Antibody variants against a Pasteurellaceae DUF1425 domain-containing protein

Target, a DUF1425 domain-containing protein from Pasteurellaceae: MMFKWVPFAIFSLFLTACGNNPQSYITGKSEPIVNIDAAINPYIEINAKSDSLSVKNVSQHPLQMVYKLFWYDKLGVSQSNDIEELGKNWQSLWLNAQEKQNISLVKPTIESENYRIYIKK

Starting antibody Fv, numbered sequentially along each chain: VH: EVQLVQSGAEVKKPGSSVKVSCKASGGNFRNLEISWVRQAPGQGLEWMGAIIVIKDYPNYAQKFQGRVTITADESTSTAYMELSSLRSEDTAVYYCARHDSSSGGGWYWGQGTLVTVSS VL: NFMLTQPHSVSESPGKTVTISCTRSSGSITDDHVQWYQQRPGSAPTTVIYENNKRASGVPDRFSGSIDSSSNSASLTISGLKTEDEADYYCQSWDDDTFVDVFGGGTKLTVL

Structure prediction before any mutation:
Amino acid sequence: MMFKWVPFAIFSLFLTACGNNPQSYITGKSEPIVNIDAAINPYIEINAKSDSLSVKNVSQHPLQMVYKLFWYDKLGVSQSNDIEELGKNWQSLWLNAQEKQNISLVKPTIESENYRIYIKK
Amino acid sequence: EVQLVQSGAEVKKPGSSVKVSCKASGGNFRNLEISWVRQAPGQGLEWMGAIIVIKDYPNYAQKFQGRVTITADESTSTAYMELSSLRSEDTAVYYCARHDSSSGGGWYWGQGTLVTVSS
Amino acid sequence: NFMLTQPHSVSESPGKTVTISCTRSSGSITDDHVQWYQQRPGSAPTTVIYENNKRASGVPDRFSGSIDSSSNSASLTISGLKTEDEADYYCQSWDDDTFVDVFGGGTKLTVL
Repeated sequence: MMFKWVPFAIFSLFLTACGNNPQSYITGKSEPIVNIDAAINPYIEINAKSDSLSVKNVSQHPLQMVYKLFWYDKLGVSQSNDIEELGKNWQSLWLNAQEKQNISLVKPTIESENYRIYIKK
Repeated sequence: EVQLVQSGAEVKKPGSSVKVSCKASGGNFRNLEISWVRQAPGQGLEWMGAIIVIKDYPNYAQKFQGRVTITADESTSTAYMELSSLRSEDTAVYYCARHDSSSGGGWYWGQGTLVTVSS
Repeated sequence: NFMLTQPHSVSESPGKTVTISCTRSSGSITDDHVQWYQQRPGSAPTTVIYENNKRASGVPDRFSGSIDSSSNSASLTISGLKTEDEADYYCQSWDDDTFVDVFGGGTKLTVL
């Protein structure tokens, strides 16, 4: 009697860098995940949707910050292209007082379904 | 143009609290950042803290942390600064100020509120 | 936090030029914009200069602001000095490490 059960353990390995949240690979149709560092959270508003992403400086002072985008397929498996794997750096974002900017959402692969944004000072 | 009108002068005893109001009129209160600055007699301007109204999130100068509470009430377009455990050296004029994004870094100031702390 | 240091007082005759300095103690004066406020006795402060060198509305063009990165300082210059310019003047900037506003100690301008 053979059970042919492919253990789901291999999916856990792909999720370790993105946290211990197994729901992330199930949520292919959910809203994007936004991680804002506590130091800047009071000074910005993020509007993150599947097809748009904007950041607004709600303070009265210029802000310098950095962000990263991470893409995932419907199973929660990380997606990247060759260029992104070579240059996975924080992207610079500078906002004047009350300024809003749109962040480009270019999917690295056809399988890309959801993204996460990490933003910090 | 948003105008700032503050509550009237107050006389307080040491150890009590004072709450100064700052009413905004003529504009979008939710988009404001309201700062609180005090000036003791014959002294300079001292920043106490600020609140970003839409976030309802205050930030305080370290000197006042634990004694100052800055709040905003969107329904009345009014910001408040409360200072507790008053001492004689807290005698000062207390200003609220706001900044308009169209003027860069310049501030518009309320008329000031004199708070006198005497035994 | 950094400090902004101003001379305690300055004086000059009508028609002359005065310069009020504002020196930043740590970090660069160029990191954040500098504002200048005028405060007449018994009145609230009013903005005269914002964003280093821009005049607020209604401020005469004899008021000017400048930055000197080599001395890590900002300056307010008033030419053609008038008796109505007699006031206290404060510089102000932003500490982007602690998210606080920093005021200079103030300068009493006397017009003799």

All structures and binding outcomes here were predicted, and none was checked by experiment.

The first step was light-chain F99H in CDR-L3, where Phe99 lay against target Tyr43, Leu63 and Lys121. Predicted binding held steady, and the starting design was retained. His99 stayed on Tyr43, lost Leu63 and hydrogen-bonded to Lys121, so a polar contact may have offset the lost packing.

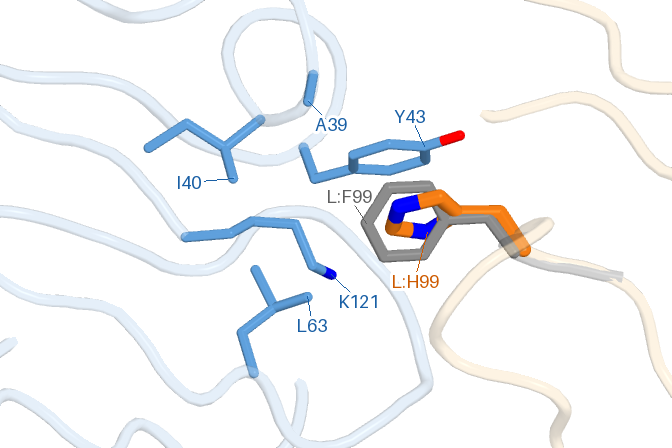
Light-chain F99H near target Tyr43, Leu63 and Lys121, with the old side chain gray, the new one orange and target residues blue. Here and below, any dashes link polar atoms that lie close in one sampled model; the discussion ignores those that don't recur across predictions.

Light-chain W94Y changed a CDR-L3 tryptophan that rested on target His61. Upon this mutation, the complex was predicted to form more readily, and Tyr94 was carried forward. It also rested on His61. The smaller ring may have fitted better, though the contacts alone did not explain the gain.

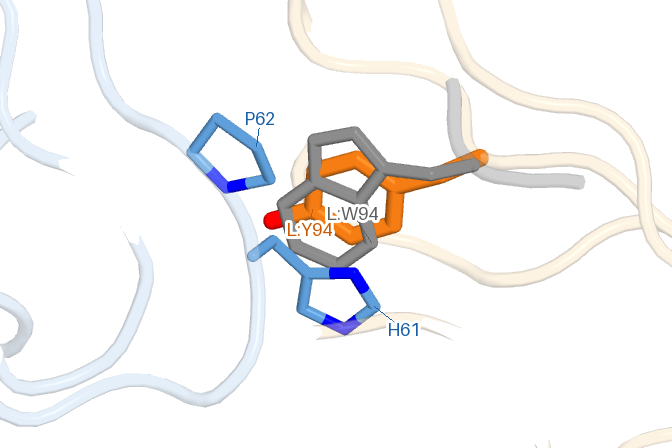
Light-chain W94Y beside target His61 and Pro62.

Heavy-chain E33L replaced a CDR-H1 glutamate that packed against target Gln60 and hydrogen-bonded to its backbone. The computed effect on binding was strongly unfavorable, and Glu33 was kept. The variant could not be placed reliably on the target. A leucine side chain cannot hydrogen-bond, so the mutation probably removed an important anchor.

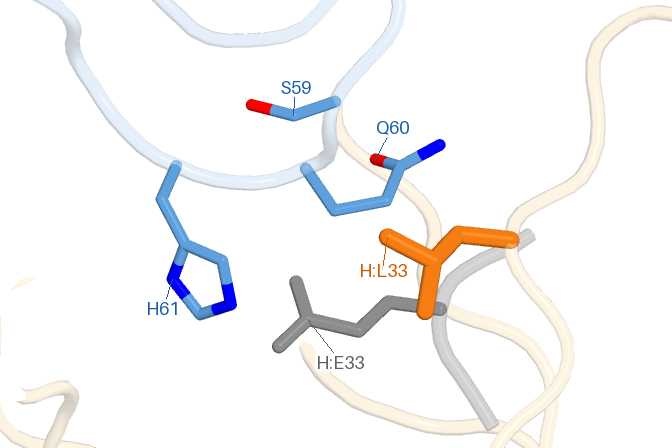
Heavy-chain E33L with target Ser59, Gln60 and His61.

Light-chain D101S shortened a CDR-L3 aspartate that had hydrogen-bonded to target His61 at the start but only grazed it in the best design so far. It made no clear difference to predicted complex formation and was set aside. Ser101 also grazed His61, while heavy-chain Glu33 gained a hydrogen bond to that histidine. The aspartate had apparently contributed little.

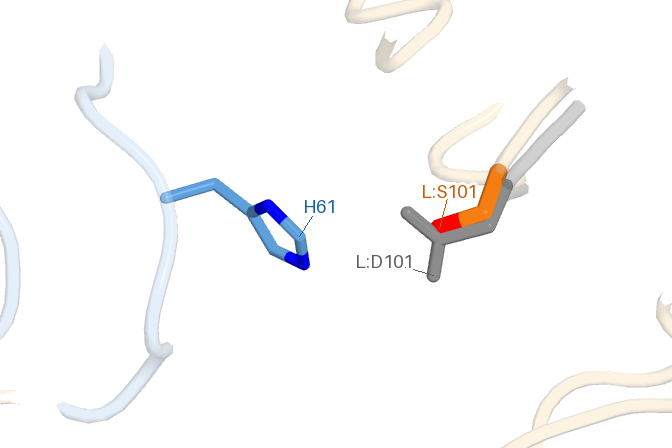
Light-chain D101S beside target His61.

Light-chain D101M put methionine in place of the same aspartate at the edge of target His61. Predicted binding was lower, and the mutation was dropped. Met101 found no lasting contact, although light-chain Phe99 gained packing against target His61 and Leu63. A long nonpolar side chain without a partner seemed less suitable here than a small polar one.

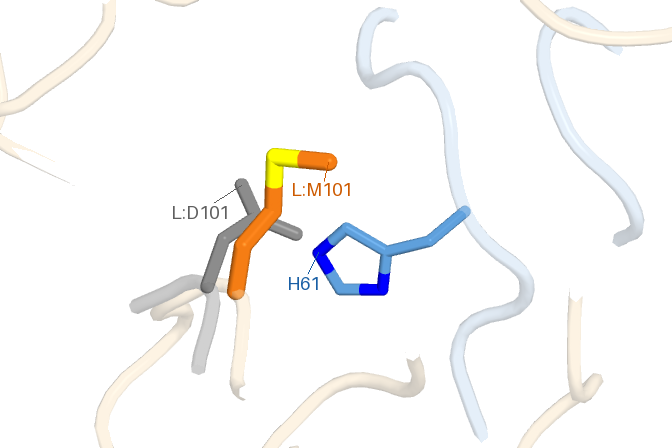
Light-chain D101M beside target His61.

Heavy-chain N31T altered a CDR-H1 residue whose backbone hydrogen-bonded to target Gln60. The modelled complex formed about as readily, and Asn31 stayed. The binding pose shifted, but Thr31 kept the bond, presumably because it needed no particular side chain.

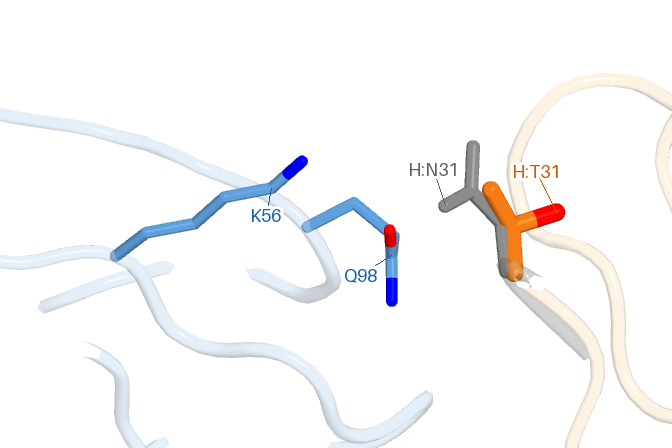
Heavy-chain N31T with target Lys56 and Gln98.

The next step, heavy-chain N31S, put serine at that same backbone contact with target Gln60. Its predicted effect on binding was neutral, and it was not adopted. The bond again survived, suggesting that these small polar residues were interchangeable here.

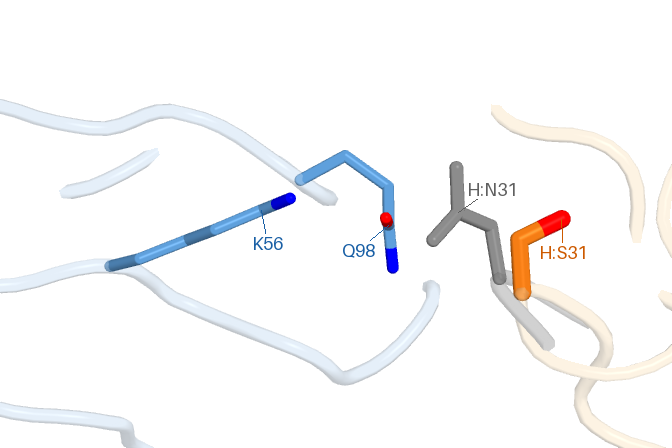
Heavy-chain N31S with target Lys56 and Gln98.

Light-chain D101E added one methylene to the aspartate that grazed target His61. The predicted consequence for complex formation was a gain, and Glu101 joined light-chain Tyr94 in the best design so far. Glu101 hydrogen-bonded to His61. Reach and polarity probably both mattered, since aspartate and serine were shorter and methionine lacked a strong hydrogen-bonding group.

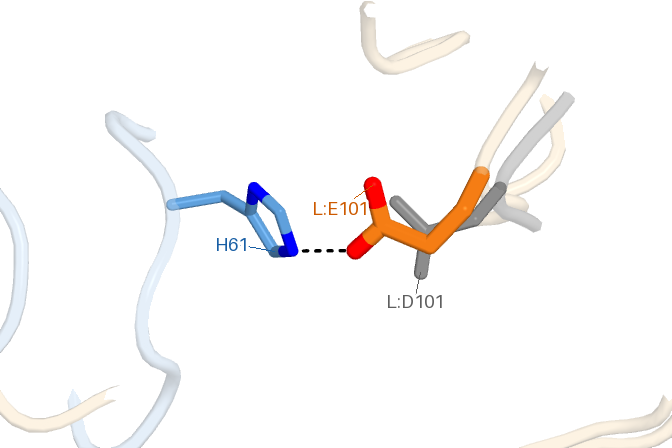
Light-chain D101E beside target His61.

Light-chain H33Y changed a CDR-L1 histidine with no consistent target contact. Computed binding was about level, and His33 was retained. Tyr33 reached target Pro62, and light-chain Glu101 added packing against target His61, but these extra contacts brought no evident benefit.

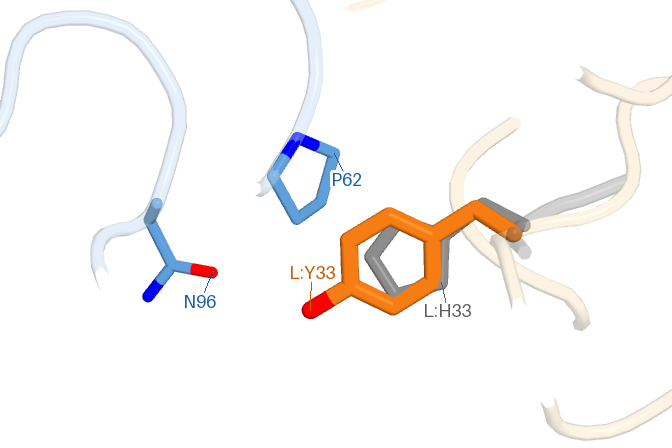
Light-chain H33Y with target Pro62 and Asn96.

Light-chain F99I removed the CDR-L3 ring that, in the best design so far, lay against target Tyr43 and Lys121. The complex was predicted to form less readily, so Phe99 stayed. Ile99 kept Tyr43 but lost Lys121. Phenylalanine and histidine had both engaged that lysine, suggesting that a flat ring spanned the two target residues better than a branched side chain.

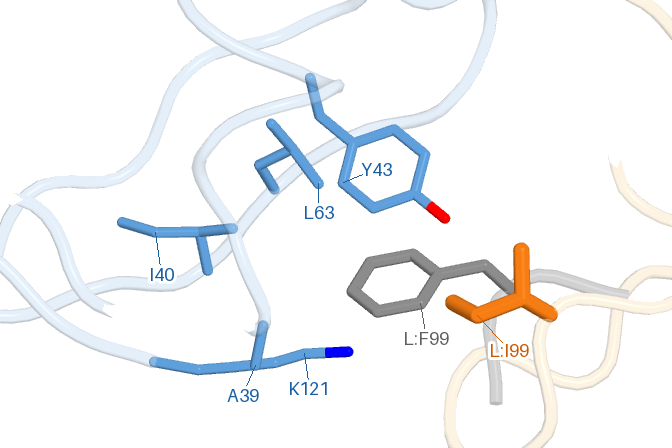
Light-chain F99I near target Tyr43, Leu63 and Lys121.

Heavy-chain D100S removed a charge from CDR-H3, where Asp100 only brushed target Gln60. The binding prediction came out neutral, and the mutation was left out. Ser100 brushed Gln60 just as lightly, so the charge appeared to matter little.

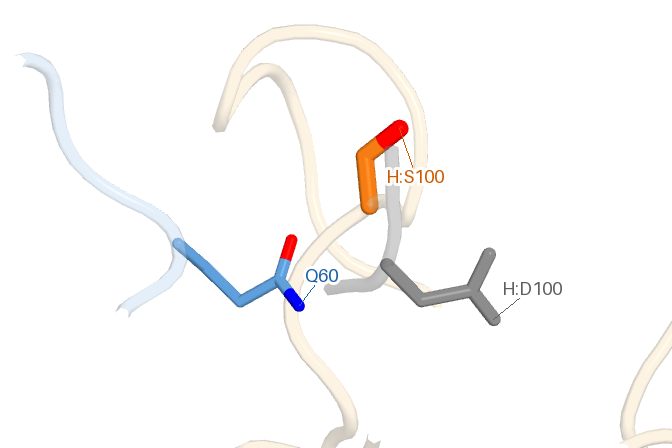
Heavy-chain D100S beside target Gln60.

Light-chain D97S replaced a CDR-L3 aspartate in marginal contact with target Lys121. Modelled complex formation showed no real difference, and Asp97 remained. Ser97 had no stable contact, which suggested that the aspartate and lysine had not formed an important charge pair.

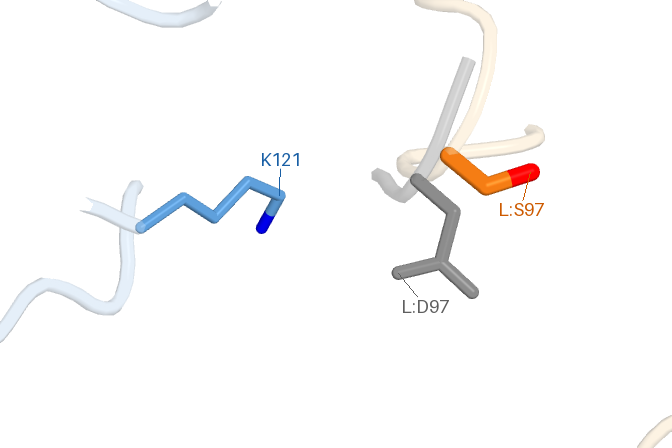
Light-chain D97S beside target Lys121.

Heavy-chain P58A changed a CDR-H2 proline that made no sustained contact with the target. Predicted binding was higher, and Ala58 entered the best design so far. It made no sustained contact either, so direct interactions did not explain the result. Removing proline's backbone constraint may have helped nearby heavy-chain Lys55 and Tyr57 settle against the target.

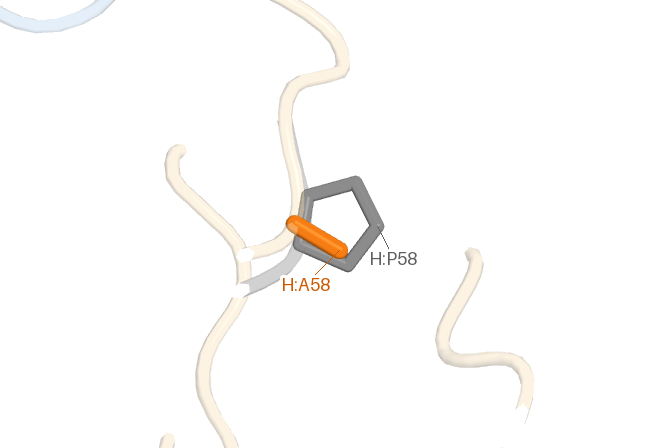
Heavy-chain P58A, with no target residue close enough to be drawn.

Light-chain Y94R exchanged the CDR-L3 ring on target His61 for a flexible, positively charged side chain. The modelled complex formed less readily, and Tyr94 was kept. Arg94 still lay against His61, heavy-chain Glu33 and His99 gained hydrogen bonds to that histidine, and light-chain Phe99 reached target Leu63. However, heavy-chain Ile52 lost target Val58. That loss, or the absence of an aromatic ring, may have outweighed the additions.

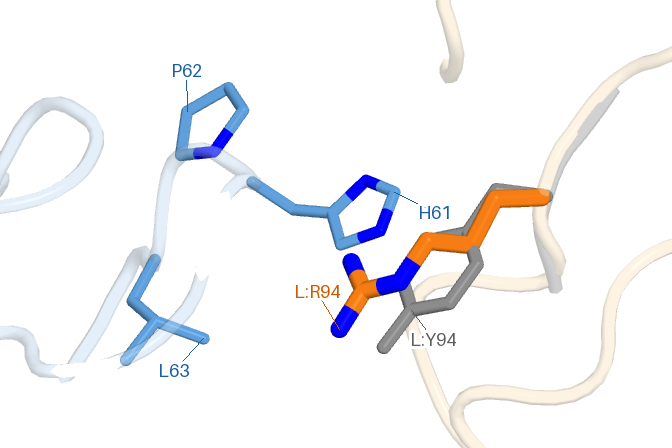
Light-chain Y94R near target His61, Pro62 and Leu63, with the old binder laid onto the new pose.

Heavy-chain S102T added a methyl group to a CDR-H3 serine with no regular target partner. Its computed effect on binding was neutral, and it was not carried forward. Thr102 skimmed target Gln60, while heavy-chain Ile52 again lost target Val58. That loss was tolerated here, making it an unlikely sole cause of the arginine result.

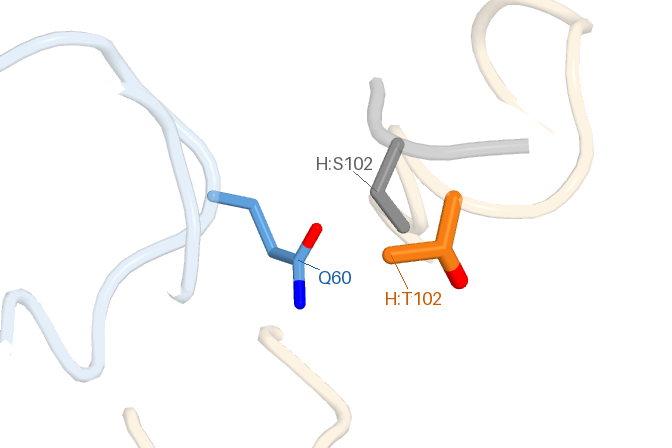
Heavy-chain S102T beside target Gln60.

Heavy-chain S102Q replaced the same unengaged serine with a longer amide. Predicted complex formation was essentially unchanged, and Ser102 stayed. Gln102 hydrogen-bonded to the backbone of target Ala97, but the cost of ordering and desolvating a flexible side chain may have cancelled the benefit.

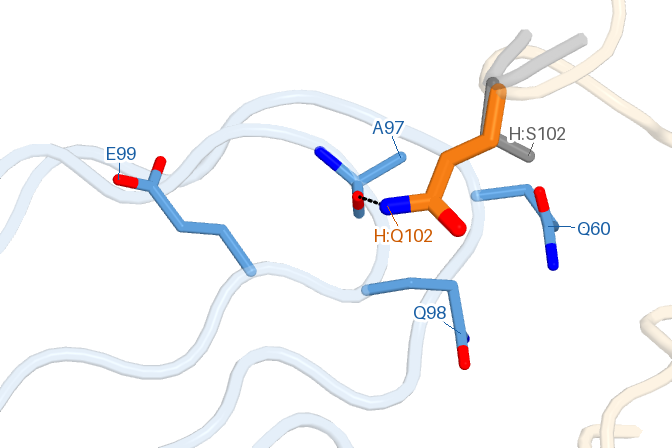
Heavy-chain S102Q with target Gln60, Ala97, Gln98 and Glu99.

The best design overall carried light-chain W94Y and D101E and heavy-chain P58A. Its predicted binding ranked far above that of the start, and its interface was modelled with moderate confidence.

Final design: VH: EVQLVQSGAEVKKPGSSVKVSCKASGGNFRNLEISWVRQAPGQGLEWMGAIIVIKDYANYAQKFQGRVTITADESTSTAYMELSSLRSEDTAVYYCARHDSSSGGGWYWGQGTLVTVSS VL: NFMLTQPHSVSESPGKTVTISCTRSSGSITDDHVQWYQQRPGSAPTTVIYENNKRASGVPDRFSGSIDSSSNSASLTISGLKTEDEADYYCQSYDDDTFVEVFGGGTKLTVL

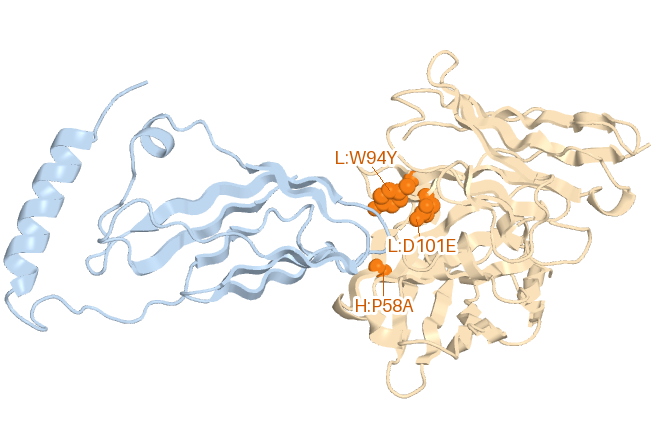
The whole final complex, with the target pale blue, the binder pale orange and the side chains that differ from the start as orange spheres.

The predictions favored a binder that held the target loop from Val58 to His61 with both polar and aromatic groups. At target Gln60, heavy-chain Glu33 supplied packing and a hydrogen bond to the backbone, supported by heavy-chain His99 and the backbone of heavy-chain residue 31, where asparagine, threonine and serine all served. At target His61, light-chain position 94 favored tyrosine over tryptophan or arginine, and light-chain position 101 favored glutamate, long and polar enough to hydrogen-bond.

Alongside that loop, heavy-chain Ile52, Ile54, Lys55 and Tyr57 together covered target Pro42, Tyr43, Val58 and Ser59, with Lys55 bonding to the backbone of target Asn41 and Ile44. These four binder residues were not varied, but alanine was preferred to proline next to them at heavy-chain position 58. Light-chain position 99 favored a ring, phenylalanine or histidine, that reached both target Tyr43 and Lys121, and the backbone of light-chain Asp96 also held that lysine.

The predictions argued against leucine at heavy-chain position 33, methionine at light-chain position 101, and giving up the rings at light-chain positions 94 and 99. Extra contacts at the rim, with target Pro62 or Ala97, were tolerated but did not improve predicted binding.